# Fitting a nanobody to an Asp23/Gls24 family protein

A helical methionine sits at the center of this site, with hydrophobic neighbors, polar helix residues and a glycine-containing loop around it. The target is an Asp23/Gls24 family envelope stress response protein from Eubacteriales, and the binder is a 121-residue nanobody.

Target sequence: MDVQNTIGGSLQISTDVLAKIARLAALEVGGVAEVTTGNGQNVRRLLSRTGLQKPVSVSLEDGVAAVTVHLTASYGQKIMPLCEKVQENVKQTIQNMTGITVSRVDVLVVGLAQPEAQD

Starting nanobody: QVQLVESGGGLVQAGGSLRLSCAASGFTSSNYATHWYRQAPGKEREWVAAILNFADWTHYADSVKGRFTISRDNAKNTVYLQMNSLKPEDTAVYYCNVRLRVVTAGESDYWGQGTQVTVSS

All structures and binding effects here are computed estimates, untested by experiment. Numbering runs sequentially along each chain, with no antibody scheme. Residues belong to the binder unless labeled as the target's, and CDR1, CDR2 and CDR3 are its binding loops.

## 1. H35->M + H59->V

H35 in CDR1 touches target I7 and hydrogen-bonds to the backbone of target M97, the central methionine. H59 in CDR2 touches target L11 and hydrogen-bonds to the target G8 backbone. Predicted binding is far down against the starting design.

The mutant cannot be placed reliably on the target. Neither new side chain can replace histidine's hydrogen bonding, which may contribute.

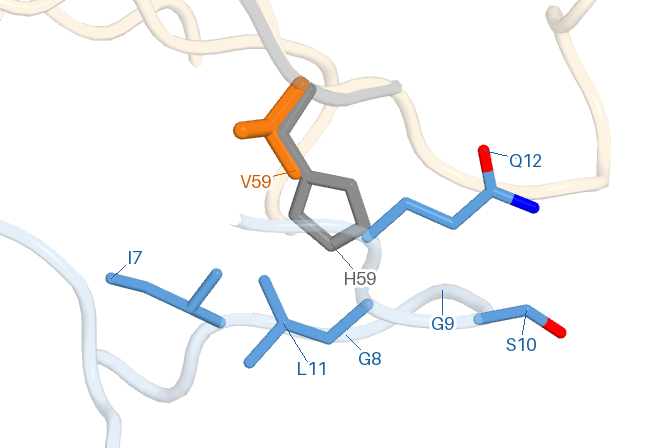
H59->V overlaid on the earlier pose beside target I7 through Q12, with the old side chain gray, the new one orange and the target blue. These views use one predicted model apiece and draw its polar contacts as dashes; only those that persist from model to model count as bonds in the text.

## 2. Y32->R + R99->A

Y32 in CDR1 grazes target M97, while R99 in CDR3 rests on target N96 and hydrogen-bonds to its backbone. With these changes, the binder is predicted to hold the target far less firmly than the starting design.

No dependable complex emerges. A charge near the methionine may be unwelcome, but this pair cannot show which change is responsible.

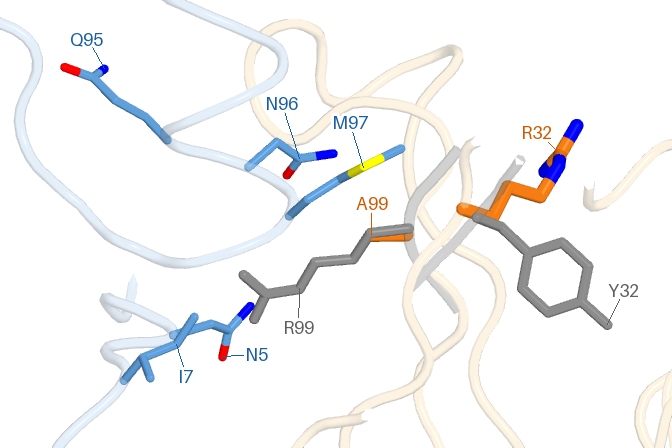
Y32->R + R99->A overlaid on the earlier pose, near target I7, N96 and M97.

## 3. A33->I + V103->Y

A33 in CDR1 lies against target M97, and V103 in CDR3 against target E28. In the model, this mutant performs far worse than the starting design.

Its binding position is uncertain. Both changes add bulk where the surfaces already meet, so crowding is plausible.

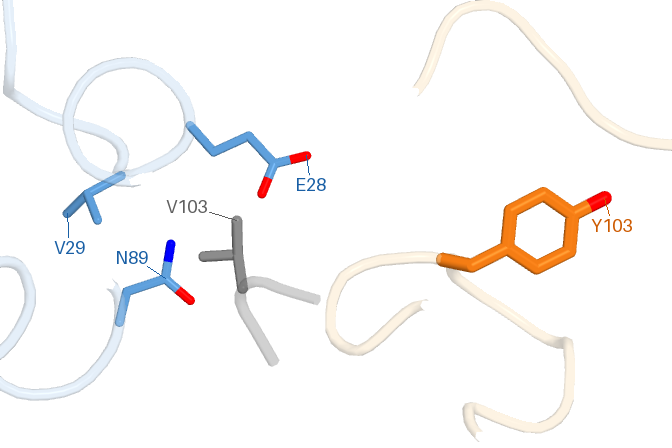
V103->Y overlaid on the earlier pose, near target E28, V29 and N89.

## 4. A33->M + H59->V

A33 contacts target M97, and H59 meets target G8 and L11. Following these changes, the binder is expected to bind much less tightly than the starting design.

The model settles on no clear arrangement. Both larger replacements for A33 accompany losses, suggesting limited room, although H59->V could also explain this result.

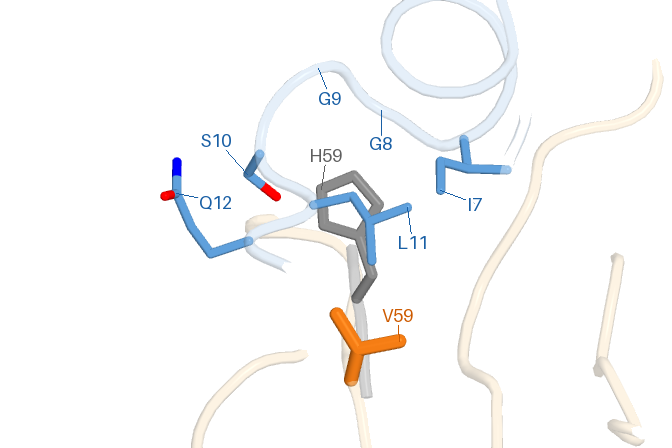
H59->V beside the target loop from I7 to Q12.

## 5. L52->R + R101->F

L52 in CDR2 touches target I21 and M97. R101 in CDR3 lies along target L24, T93 and M97 and forms a salt bridge with target E28. Per the model, the pair sharply lowers affinity relative to the starting design.

The new contacts cannot be assigned. Burying arginine's charge among leucine's hydrophobic neighbors is a likely cost.

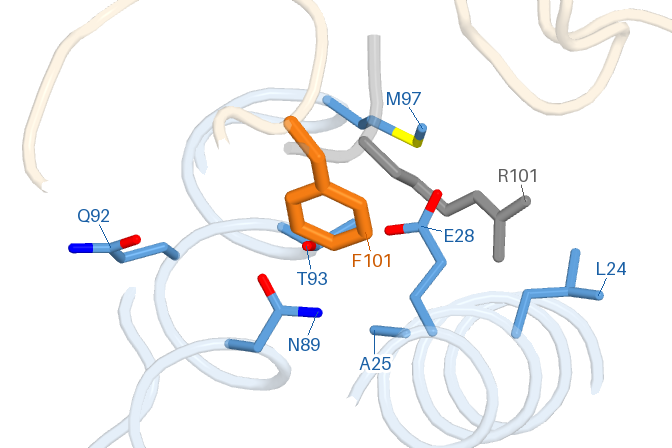
R101->F overlaid on the earlier pose, near target L24, E28, T93 and M97.

## 6. W57->F + R101->L

W57 in CDR2 covers target I13, V17 and T98 and hydrogen-bonds to the target Q12 backbone. R101 pairs with target E28. The mutant is a far worse predicted binder than the starting design.

Its placement is unreliable. Phenylalanine is smaller than tryptophan and lacks the ring NH, so aromatic character alone may be insufficient.

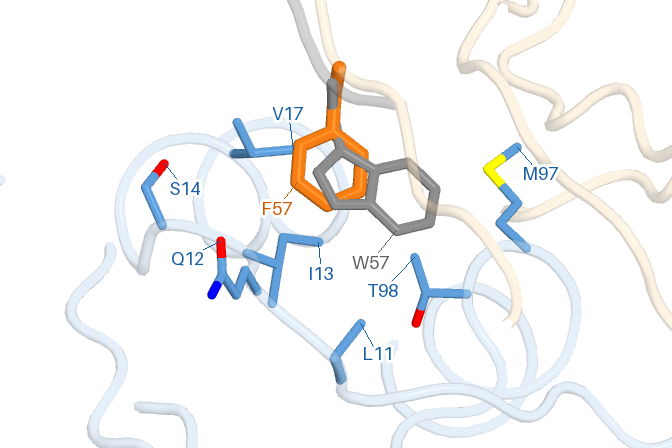
W57->F overlaid on the earlier pose, near target Q12, I13, V17 and T98.

## 7. H35->K + F54->W

H35 meets target I7 and M97, while F54 in CDR2 sits against target I21, L24 and M97. Computed binding falls far below that of the starting design.

No convincing complex results. Lysine may bring charge into a sheltered spot, and tryptophan may overfill the space that phenylalanine occupies.

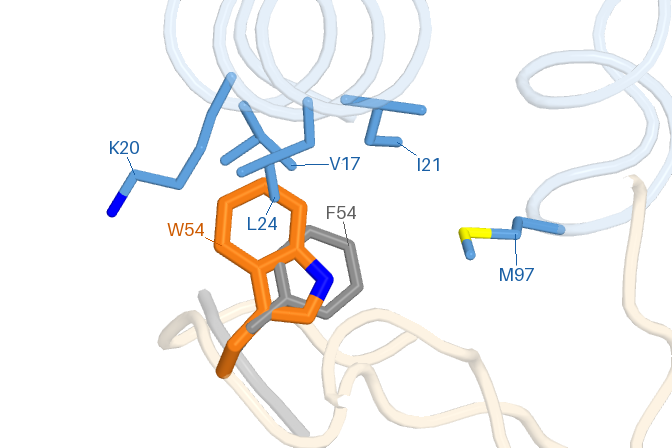
F54->W overlaid on the earlier pose, near target K20, I21, L24 and M97.

## 8. F54->Y + V102->E

F54 occupies the hydrophobic patch around target I21, and V102 in CDR3 only brushes target N89. With this pair, the modeled binder holds the target far less firmly, so the starting design remains the best so far.

The bound geometry is unresolved. Both changes add polar groups, which might lose water on binding without finding new partners.

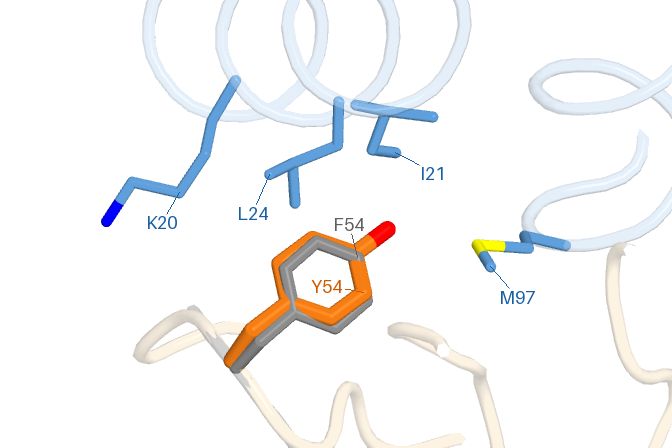
F54->Y overlaid on the earlier pose, near target K20, I21, L24 and M97.

## 9. R99->A + R101->P

R99 hydrogen-bonds to target N96, and R101 supplies the salt bridge to target E28. This mutant is predicted to perform better than the starting design, and both changes are carried forward.

A99 still touches target N96, P101 rests on target E28 and M97, and H35 gains a hydrogen bond to the target N96 backbone. Proline restricts the backbone and may shape CDR3 well enough to outweigh the lost salt bridge, though neither change is tested alone.

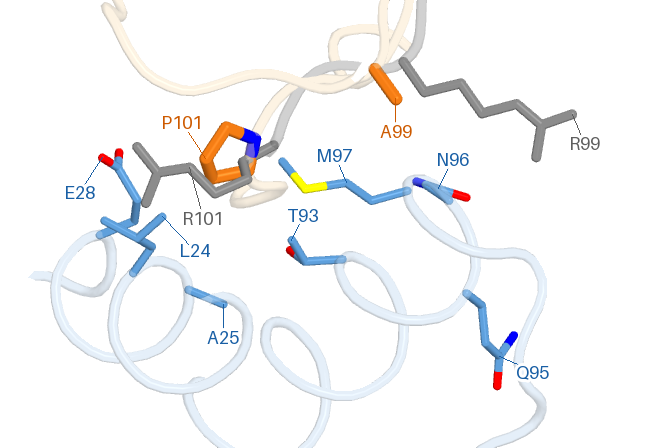
R99->A + R101->P beside target L24, E28, N96 and M97.

## 10. W57->M + P101->N

W57 spans target Q12, I13, V17 and T98, and P101 touches target E28 and M97. Following these changes, binding is expected to be much looser than in the best design so far.

The model offers no trustworthy placement. Replacing both rings with more flexible residues may sacrifice their fit, and methionine cannot donate tryptophan's hydrogen bond.

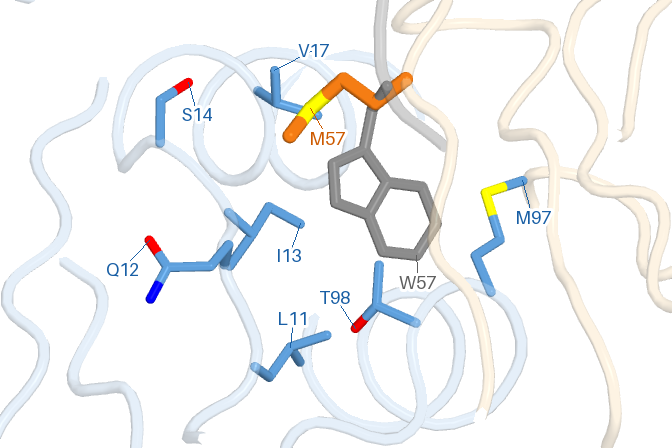
W57->M overlaid on the earlier pose, near target Q12, I13, V17 and T98.

## 11. D56->G + P101->V

D56 in CDR2 scarcely reaches target V17, while P101 lies against target E28 and M97. Per the model, affinity drops steeply from the best design so far.

No reliable contacts can be read. Adding glycine and removing proline both free the backbone, which could make the loops costlier to order.

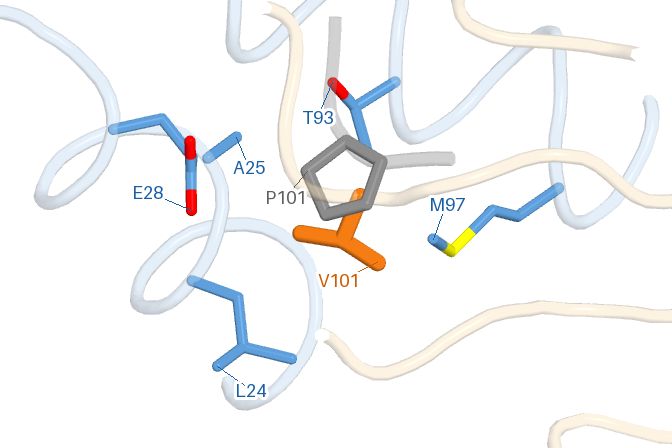
P101->V overlaid on the earlier pose, near target L24, E28, T93 and M97.

## 12. W57->F + P101->L

W57 hydrogen-bonds to target Q12, and P101 contacts target E28 and M97. The mutant is computed to be a far worse binder than the best design so far.

Its position is again uncertain. Mutant 6 has the same F57 and L101, so having alanine at 99 apparently does not rescue this combination.

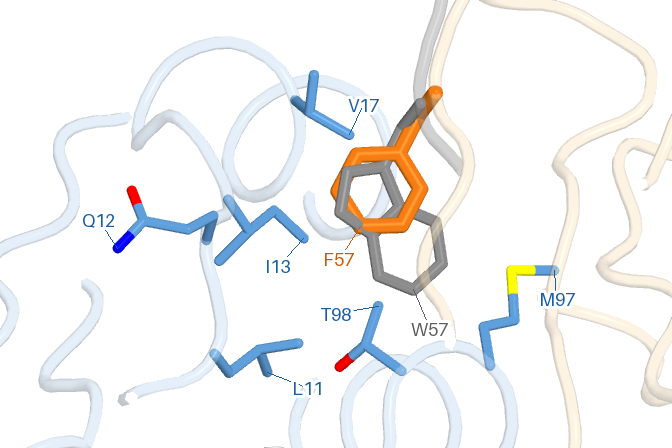
W57->F overlaid on the earlier pose, near target L11, Q12, I13 and T98.

## 13. G106->R + D109->N

G106 and D109, both in CDR3, make no consistent contact with the target. Predicted binding is up on the best design so far, and both changes are kept.

R106 forms a salt bridge with target E28, while N109 lightly touches target V3 and N96. The gain may come from restoring the charge pairing that R101 once supplied, though removing aspartate's charge could also help.

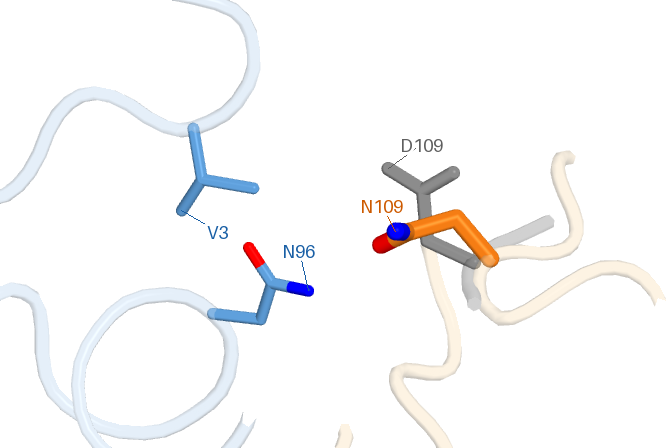
D109->N beside target V3 and N96.

## 14. S30->N + A105->G

Neither S30 in CDR1 nor A105 in CDR3 stays in touch with the target. With these changes, the binder is predicted to hold on more firmly than the best design so far, and both are carried forward.

The new residues make no lasting contact either. Elsewhere, the L100 and S108 backbones gain hydrogen bonds to target N96, and V102 settles against it. H35 loses its bond to target N96 and its packing against target M97. Glycine may let CDR3 seat differently, but direct contacts at the changed positions do not explain the gain.

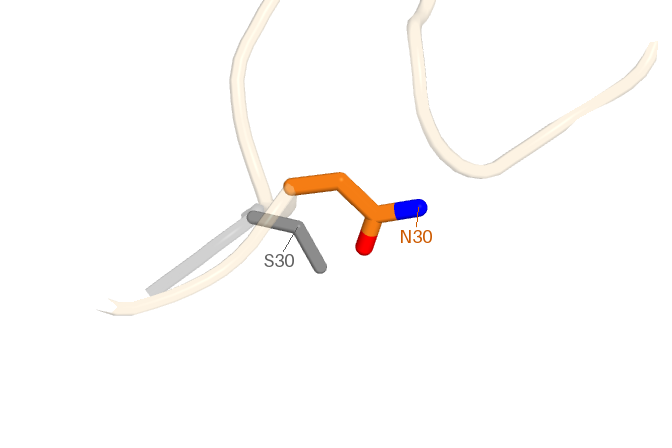
S30->N, with no target residue near enough to draw.

## 15. H35->Y + V102->L

H35 hydrogen-bonds to the target M97 backbone. V102 touches target Q92, T93 and N96, and its backbone bonds to target N89 and T93. In the model, the mutant performs far worse than the best design so far.

Y35 reaches target V3, I7 and M97 and bonds to the backbone of target N96 and M97. L102 keeps the backbone bonds but packs only against target Q92. L52 loses contact with target M97, and W57 with target T98, suggesting that added bulk disturbs the hydrophobic center.

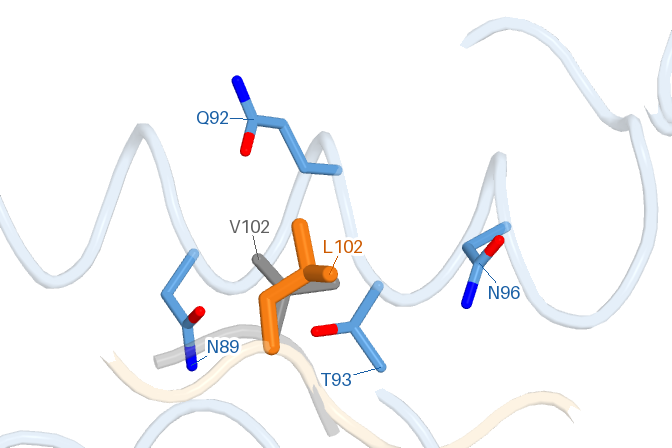
V102->L beside target N89, Q92, T93 and N96.

## 16. W57->Q + S108->D

W57 now covers target L11, I13 and T98 and still bonds to target Q12. S108 in CDR3 bonds through its backbone to target N96. Following these changes, the binder is expected to bind far less tightly than the best design so far.

D108 retains the backbone bond, but Q57 touches only target V17. A55 gains contact with target V17 and H59 with target I13, while L52 leaves target I21 and M97. Tryptophan may therefore help position its CDR2 neighbors.

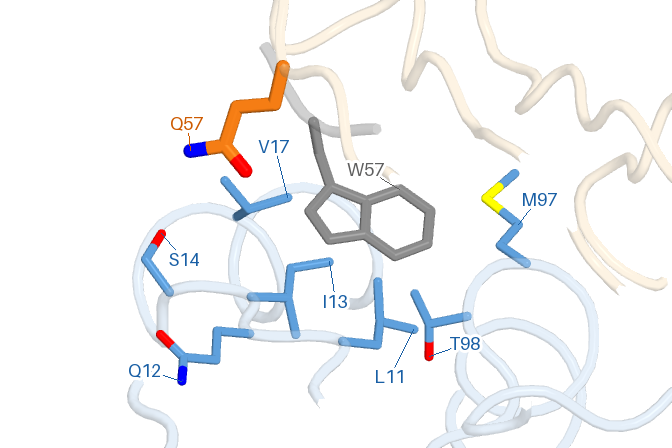
W57->Q beside target L11, Q12, I13, V17 and T98.

## 17. Y32->F + L52->W

Y32 skims target M97, and L52 fits against target I21 and M97. Per the model, the pair greatly lowers affinity relative to the best design so far.

F32 remains marginal. W52 spreads across target I7, I13, V17, I21, M97 and T98, but W57 loses its bond to target Q12 and its contact with target T98. The tryptophans probably compete for space, so one residue's broader contact comes at its neighbor's expense.

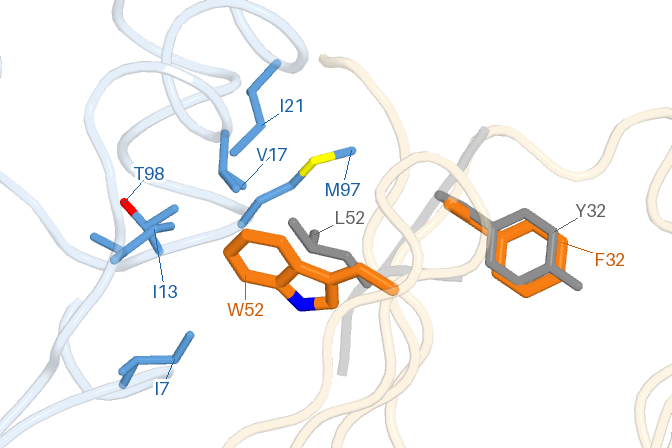
Y32->F + L52->W beside target I13, V17, I21, M97 and T98.

## What this target wants from a binder

The best design overall is mutant 14, carrying S30->N + R99->A + R101->P + A105->G + G106->R + D109->N. It is predicted to bind far better than the start, with a confidently modeled interface.

Final nanobody: QVQLVESGGGLVQAGGSLRLSCAASGFTSNNYATHWYRQAPGKEREWVAAILNFADWTHYADSVKGRFTISRDNAKNTVYLQMNSLKPEDTAVYYCNVALPVVTGRESNYWGQGTQVTVSS

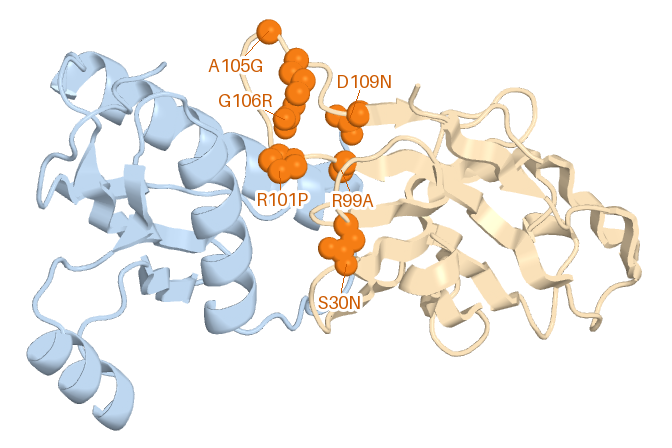
The final complex, with the target pale blue, the binder pale orange and side chains that differ from the start as orange spheres.

Because the changes come in pairs, preferences at single positions are inferences. The predictions favor a closely fitted hydrophobic center around target M97 and I21, built from a small A33, an aliphatic L52 and an aromatic F54. Beside it, W57 supplies a broad ring and a hydrogen bond to target Q12, H35 bonds to the target M97 backbone, and W47 and H59 cover target I7.

In CDR3, they favor alanine at 99 with proline at 101, compact valines at 102 and 103, and an arginine at 106 to pair with target E28. Glycine at 105, together with N30, accompanies a loop whose backbone hydrogen-bonds to target N96, as N109 also does.

They disfavor extra bulk, charge or polarity in the hydrophobic center, smaller residues at 57, and the tested replacements of H35, H59 and P101. The predicted gains come with leaving that center intact and refining mainly CDR3 beside it.